A nanobody against a PemK-like protein from Schleiferilactobacillus harbinensis

The starting design is a 124-residue nanobody that sits against its target, a PemK-like protein from Schleiferilactobacillus harbinensis, mainly through CDR3. All structures and outcomes here are computed predictions, judged at the interface, and none is measured.

Target sequence: METGDLCLFYVPYPEDSSGDGKTRPVAVLALSDGEHVLLYTVTTKYENKSATIKKQYAPIKQWQQAGLDHPSWIDVRGVLRVPRKLLEQRRVLWVGRLTAEDMTIWADYIRRRGKRA

Starting nanobody: QVQLVESGGGSVQAGGSLRLSCAASGSSISSYAMAWFRQAPGKGREGVAVISGSANYADAVKGRFTISQDNAKNTLYLQMNSLKPEDTAMYYCAANVLFIAVDGRFIVLEVDYWGQGTQVTVSS

Predicted structure:
């Protein structure tokens, strides 16, 4: 898994949830330590979000080319830091890869609004 | 914690060369993505080169600058050849750099540690 890859990953709901979660697309950002990655949540649920929340949702303009079934956004504040080995051990399903344009949009959103872990 | 001290800046005629050094202490630079930034008068700070296994360069310096590191000396280097007046800037060492490489370029997202900078002045 390299930066810009999309895969399906089990993402727990926020910590106040009773351990429930769901499998959803995530965008991978590989960290320079070679040991960890950041996983940014990908969602189709955009239209009903507040204007403030929409500002942290980076659009995936070429979502079909990236291997997604629907118009999708990257939540640049919905991030998990996980060991790289976890992705390999779980044999997570590879969905596709962001285009260069969408990686640039994603980077710009992280810079302005995002978290890195 | 890491502390970064740059050296090797100075004045040089266009076409000349300089080698910048960044001595790190407190942690091994082998654990980080390391970078050089620069800031010209009246301009924002911009990334010049980043190294994390492989090296990536800003378009303006490709083919002229080389980033390298010596892990045994815990030192980052920037070899600057064929210097131009537009290379005049304060140059900063950066450690623990988060970046995205795309289309032969890189986009810096965050920097944890900065040096104080070293001035490079290139006269025509």
């Amino acid at each position: 898994m390299e930066t810009g890859d999309l895969c399906l990953f089990y993402v727990p709901y926020p910590e106040d949830s009773s351990g429930d979660g769901k499998t959803r697309p995530v965008a991978v950002l590989a960290l320079s330590d070679g040991e960890h990655v950041l996983l940014y949540t990908v969602t189709t649920k955009y239209e009903n979000k507040s204007a403030t929340i929409k500002k942290q949702y980076a659009p995936i303009k070429q979502w079909q080319q990236a291997g997604l079934d629907h118009p999708s956004w990257i939540d640049v504040r919905g991030v998990l830091r996980v060991p790289r080995k976890l992705l390999e051990q779980r044999r997570v399903l590879w969905v596709g890869r962001l285009t260069a344009e969408d990686m640039t949009i994603w980077a710009d959103y992280i810079r302005r609004r995002g978290k890195r872990a | 914690q890491v502390q970064l001290v740059e050296s090797g800046g100075g004045s040089v005629q266009a076409g000349g060369s300089l080698r910048l050094s960044c001595a790190a202490s407190g942690s091994s630079i082998s654990s980080y993505a390391m970078a050089w930034f620069r800031q010209a008068p009246g301009k924002g700070r911009e990334g010049v080169a980043v190294i994390s296994g492989s090296a990536n360069y800003a378009d303006a310096v490709k083919g002229r600058f080389t980033i390298s590191q010596d892990n045994a000396k815990n030192t980052l280097y920037l070899q600057m050849n064929s210097l131009k007046p537009e290379d005049t800037a304060m140059y900063y060492c950066a450690a623990n750099v988060l970046f995205i490489a795309v289309d032969g370029r890189f986009i810096v997202l965050e920097v944890d540690y900065w040096g104080q900078g070293t001035q490079v002045t290139v006269s025509s």

Numbering is sequential along each chain and follows no antibody scheme. In CDR3, Ile100, Val102, Ile107 and Leu109 lie along a target helix spanning Ala100 to Arg111, and the backbone of Val108 hydrogen-bonds to target Arg111. Binder Leu98, Glu110 and Asp112 gather around target Arg116, while the backbone of CDR1 Ala33 hydrogen-bonds to target Ser32. Substitutions are always in the binder. Each candidate is built on and compared with the reference, the best design up to that point.

1. Phe99Leu/Glu110Ile changes CDR3 residues that graze target Leu29 and rest against target Arg116, respectively. The candidate scores below the starting design, and no reliable binding mode emerges. Removing a carboxylate beside an arginine is a plausible cause, though the change at 99 may also contribute.

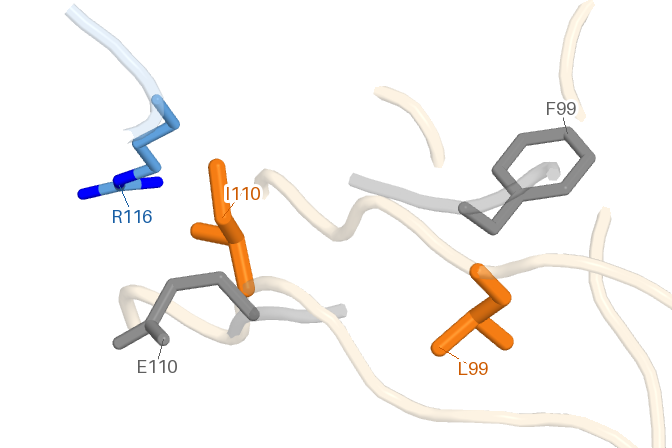
Phe99Leu/Glu110Ile laid onto the reference pose near target Arg116, with old side chains gray, new ones orange and target residues blue. The close-ups each come from a single predicted structure, whose polar contacts are dashed; only those that persist from model to model count as bonds in the text.

2. Leu98Phe/Ile100Met replaces a leucine lying against target Arg116 and an isoleucine contacting target Thr3, Leu29, Trp106 and Ala107. The pair is predicted to strengthen binding and becomes the reference. Phe98 keeps Arg116 and also reaches target Leu29, Leu31 and Leu38, while Met100 adds target Met103 to its neighbours. The broad ring and the flexible methionine probably cover this hydrophobic surface more fully, but their shares cannot be separated.

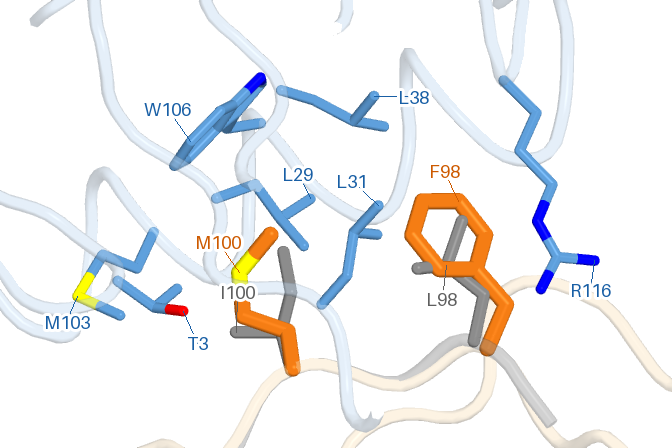
Leu98Phe/Ile100Met with target Thr3, Leu29, Leu31, Leu38, Met103, Trp106 and Arg116.

3. Met100Trp/Val102Ser alters the methionine between target Leu29 and the helix, and the valine resting on target Ala100 and Met103. This is a far poorer predicted binder, with no dependable placement. The indole may be too large for the site, and serine gives up nonpolar contact with the helix.

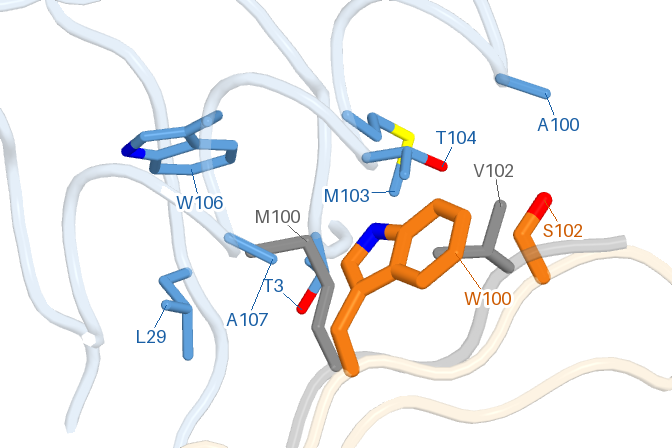
Met100Trp/Val102Ser laid onto the reference pose, with target Leu29, Ala100, Met103, Trp106 and Ala107.

4. Phe98Val/Ala101Gly shrinks the ring on the target's leucine patch and an alanine that only brushes target Met103. The candidate scores below the reference. Val98 makes only faint contact with target Leu29 and Leu31, Gly101 still brushes Met103, and binder Glu110 and Asp112 lose their salt bridges to target Arg116. Valine seems too short to fill the patch or support the arginine, although glycine could also loosen the loop.

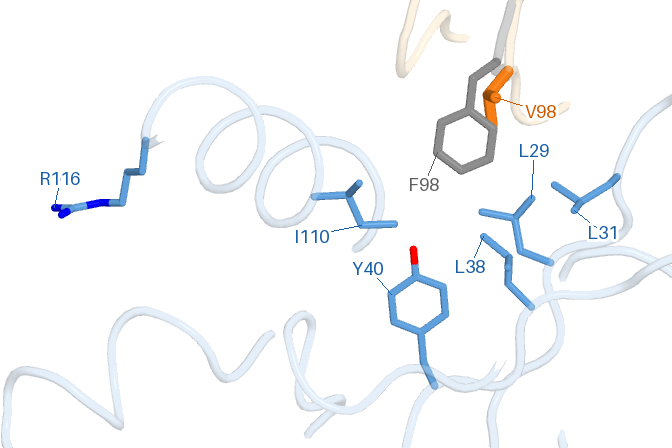
Phe98Val with target Leu29, Leu31, Leu38 and Arg116.

5. Val97His/Met100Leu changes a valine at the fringe of target Ser32 and the methionine against target Leu29, Met103 and Trp106. The substitutions are predicted to be severely damaging, and the complex is not confidently modelled. Leucine preserves hydrophobicity, so either its shape or the larger, polar histidine may be responsible.

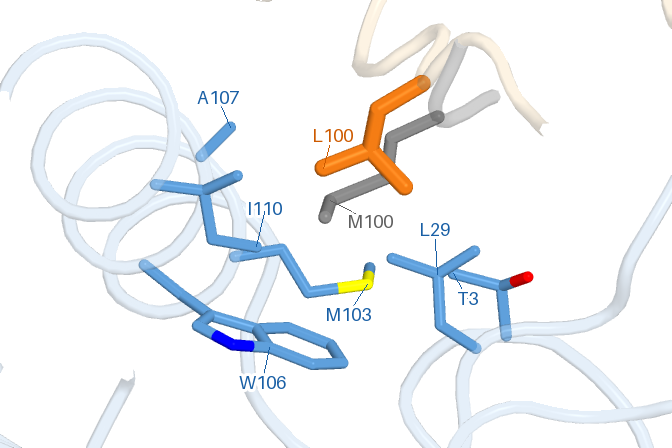
Met100Leu with target Thr3, Leu29, Met103, Trp106 and Ala107.

6. Phe98Ser/Asp112Val removes the ring on the leucine patch and an aspartate paired with target Arg116. Predicted binding weakens greatly, leaving no trustworthy pose. Serine offers little to the leucines and valine cannot form a salt bridge, so both losses could matter.

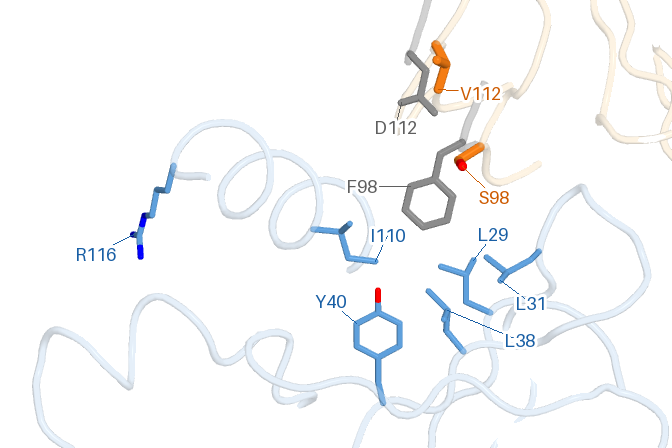
Phe98Ser/Asp112Val with target Leu29, Leu31, Leu38 and Arg116.

7. Phe98Arg/Leu109Phe replaces the same ring, along with the leucine lying on target Ala107 and Ile110. The candidate scores far below the reference, and its placement is uncertain. Arginine would bring a positive charge among leucines and close to target Arg116, while phenylalanine at 109 may crowd the helix.

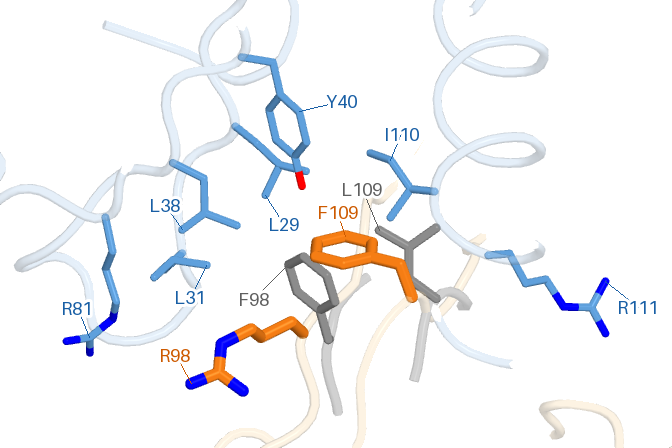
Phe98Arg/Leu109Phe with target Leu29, Leu31, Leu38, Arg81, Ile110 and Arg111.

8. Met100Val/Leu109Trp changes two residues that flank target Ala107 on the helix. A large weakening of binding is predicted, with no settled orientation. Both new side chains are hydrophobic, which points to fit: valine may fall short where methionine reaches, and tryptophan may overfill the leucine's place.

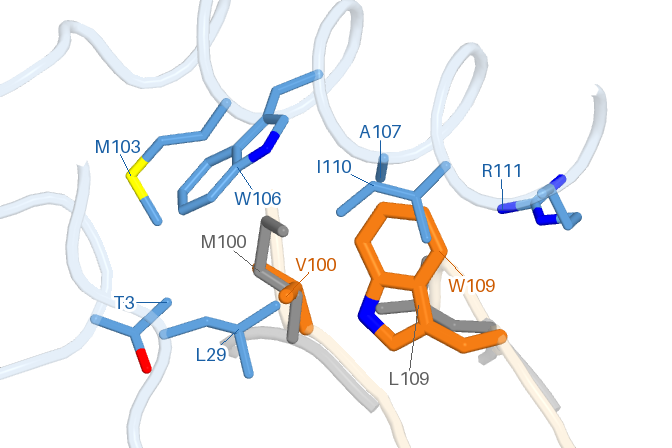
Met100Val/Leu109Trp laid onto the reference pose, with target Leu29, Met103, Trp106, Ala107, Ile110 and Arg111.

9. Phe98Trp/Val102Tyr enlarges the ring on the leucine patch and the valine against target Ala100 and Met103. The result is a much poorer predicted binder that lacks a reliable pose. Either bulky ring could keep CDR3 from lying close to the target.

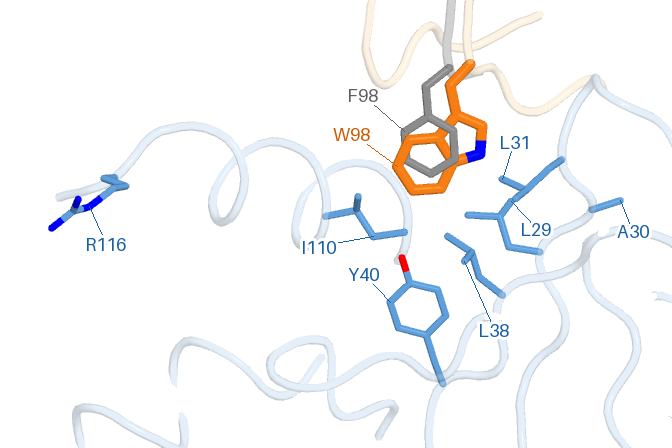
Phe98Trp with target Leu29, Leu31, Leu38, Tyr40 and Arg116.

10. Phe99Thr/Ala101Glu alters residues that only skim target Leu29 and Met103, respectively. The pair is predicted to be highly advantageous and is carried forward as the reference. Thr99 and Glu101 remain marginal, the latter also grazing target Thr3. Binder Ser52 in CDR2 comes to rest on target Ser32, while Met100 loses its contact with Thr3. These small shifts do not explain so large a gain; polar side chains may suit these peripheral positions or favor the loop's bound shape.

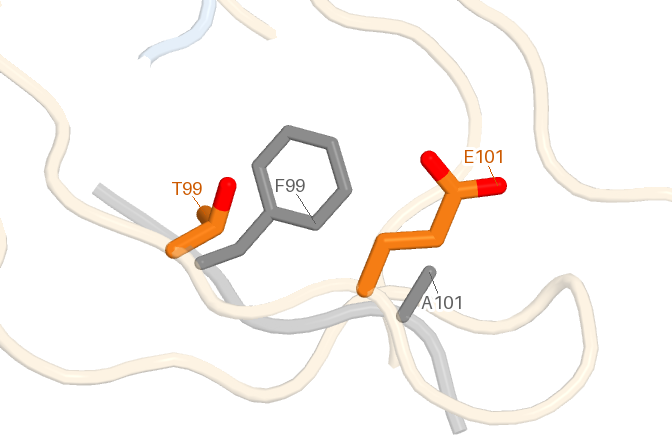
Phe99Thr/Ala101Glu, with no target residue near enough to be drawn.

11. Phe98Tyr/Asp112Glu adds a hydroxyl to the ring on target Leu29, Leu31 and Leu38, and lengthens an aspartate that now has no stable target contact. The candidate scores far below the reference and cannot be placed with confidence. Burying a hydroxyl among leucines may be costly, though an indirect effect of Glu112 is possible.

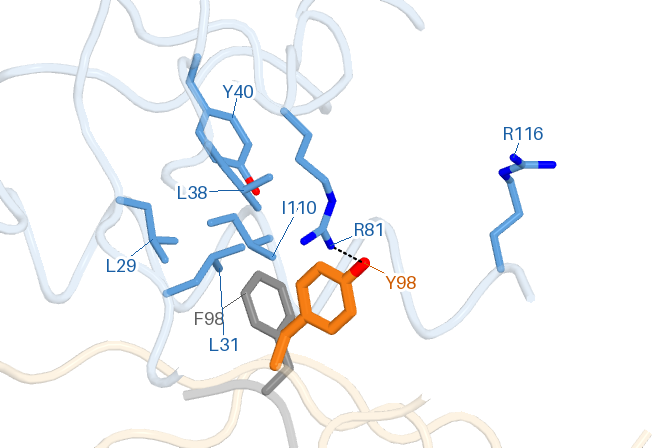
Phe98Tyr with target Leu29, Leu31, Leu38, Tyr40 and Arg116.

12. Asn96Asp/Val97Ile changes two residues at the base of CDR3, neither in steady contact with the target. They are predicted to be very damaging, and no convincing complex forms in the model. Contacts offer no explanation, but the added charge or bulk might disturb how the loop is supported.

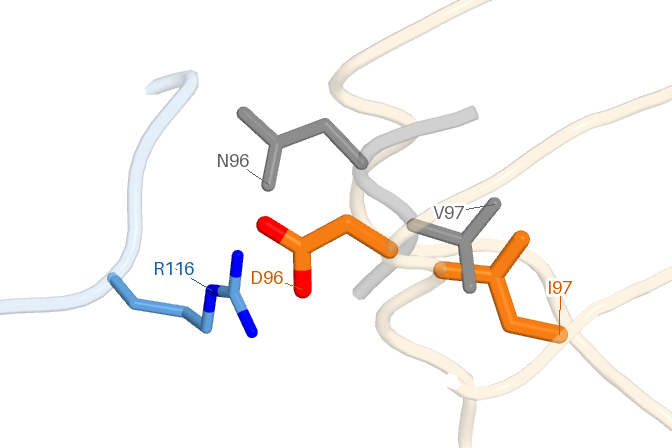
Asn96Asp/Val97Ile near target Arg116.

13. Ser54Gln/Val108Lys replaces a CDR2 serine that lightly touches target Ser32 and Asp33, and the CDR3 valine whose backbone bonds to target Arg111. This is a better predicted binder and takes over as the reference. Gln54 now lies against Asp33, as does binder Ser52, and Lys108 keeps the backbone hydrogen bond. The longer polar glutamine plausibly improves the fit to this target loop, although the lysine is not tested separately.

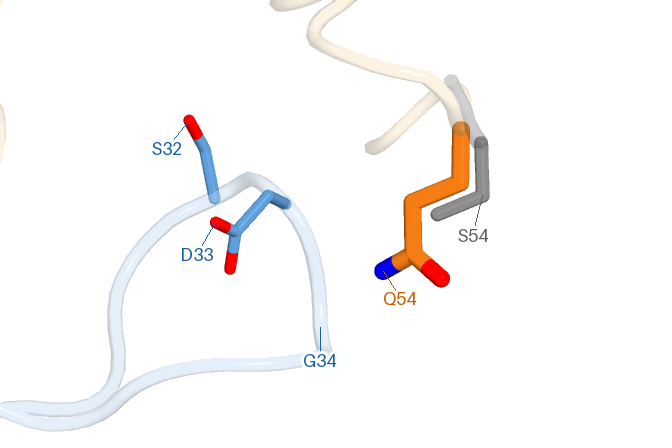
Ser54Gln with target Ser32, Asp33 and Gly34.

14. Ser52Asn/Val97Pro changes the serine against target Ser32 and Asp33, and a valine whose backbone now hydrogen-bonds to target Arg116. The pair is predicted to weaken binding sharply. Asn52 only grazes Asp33, and Pro97 has no lasting target contact. Binder Gln54 also leaves Asp33, and binder Asn56 loses its hydrogen bond to the Ser32 backbone. Asparagine may push CDR2 away from the target loop, while proline may distort the base of CDR3.

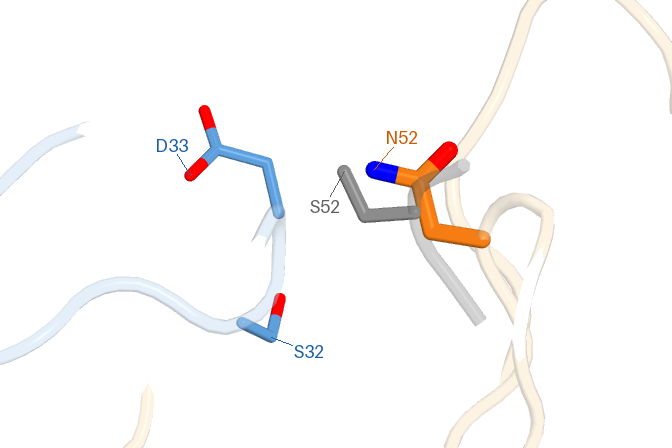
Ser52Asn with target Ser32 and Asp33.

15. Asn56Tyr/Met100Phe replaces the asparagine bonded to the backbone of target Ser32 and the methionine against target Leu29, Met103, Trp106 and Ala107. The candidate falls far below the reference, without a credible pose. Tyrosine is unlikely to reproduce the amide's hydrogen bond, and a rigid ring at 100 may fit less well than methionine.

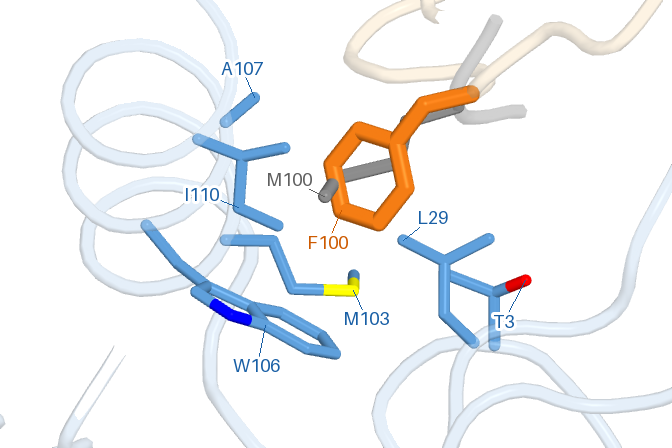
Met100Phe with target Leu29, Met103, Trp106, Ala107 and Ile110.

16. Val97Ile/Asp103Met alters the valine bonded through its backbone to target Arg116 and an aspartate that just reaches target Ala100. These substitutions are predicted to be strongly damaging, and the binding mode is unresolved. Val97Ile also appears in candidate 12, suggesting little room at that position, but both times it has a partner that could account for the loss.

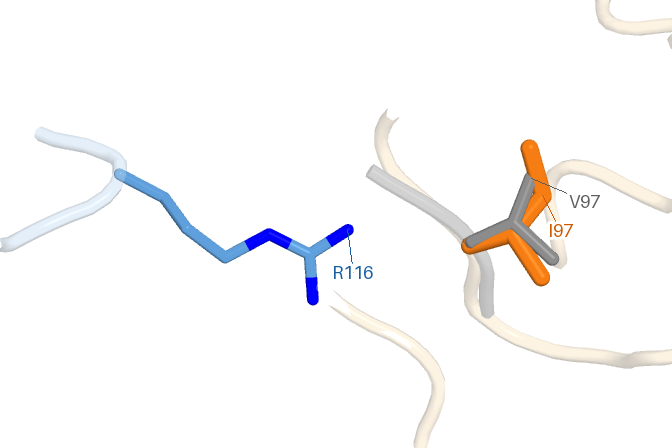
Val97Ile laid onto the reference pose near target Arg116.

17. Phe98Trp/Leu109Pro changes the ring contacting the leucine patch and target Arg116, and the leucine on target Ala107 and Ile110. The candidate is a far poorer predicted binder, with no reliable docking. As in candidate 9, tryptophan may be oversized, while proline would reduce contact with the helix and constrain the backbone beside the bond to target Arg111.

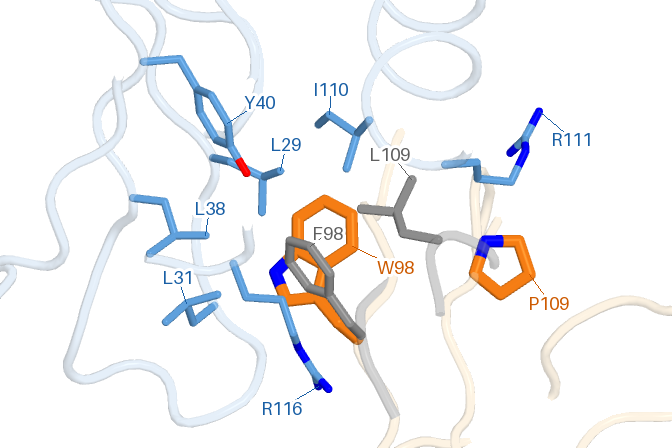
Phe98Trp/Leu109Pro with target Leu29, Leu31, Leu38, Ile110, Arg111 and Arg116.

The best design overall is candidate 13, which carries Ser54Gln/Leu98Phe/Phe99Thr/Ile100Met/Ala101Glu/Val108Lys. It scores far above the starting design, and its interface is predicted with confidence.

Final nanobody: QVQLVESGGGSVQAGGSLRLSCAASGSSISSYAMAWFRQAPGKGREGVAVISGQANYADAVKGRFTISQDNAKNTLYLQMNSLKPEDTAMYYCAANVFTMEVDGRFIKLEVDYWGQGTQVTVSS

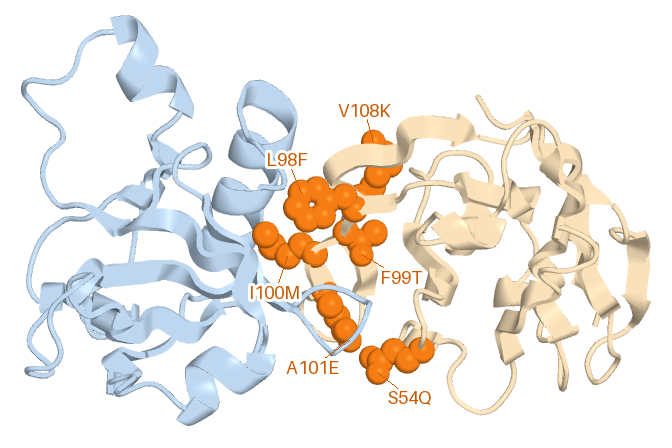
The final complex, with the target pale blue, the binder pale orange and the side chains that differ from the start shown as orange spheres.

The predictions favor a binder whose CDR3 covers the target's leucine patch and adjoining helix with closely fitted hydrophobic side chains. Phenylalanine at 98 suits target Leu29, Leu31 and Leu38, and methionine at 100 suits target Leu29, Met103, Trp106 and Ala107. Binder Val102, Ile107 and Leu109 continue the nonpolar contact along the helix, while the peripheral positions 99 and 101 do well as threonine and glutamate.

Polar contacts border this core. Binder Glu110 forms a salt bridge with target Arg116, and the backbones of binder Val97 and Lys108 hydrogen-bond to target Arg116 and Arg111, respectively. In CDR2, a small Ser52, a longer Gln54 and a hydrogen-bonding Asn56 suit the target loop at Ser32 and Asp33.

The predictions disfavor small, polar, charged or larger side chains at 98, aromatic rings at 100, 102 or 109, and leucine or valine in place of Met100. They also argue against proline at 97 or 109, changes at the base of CDR3 and loss of the acid at 110. Every candidate carries two substitutions, so each preference for a single position remains an inference.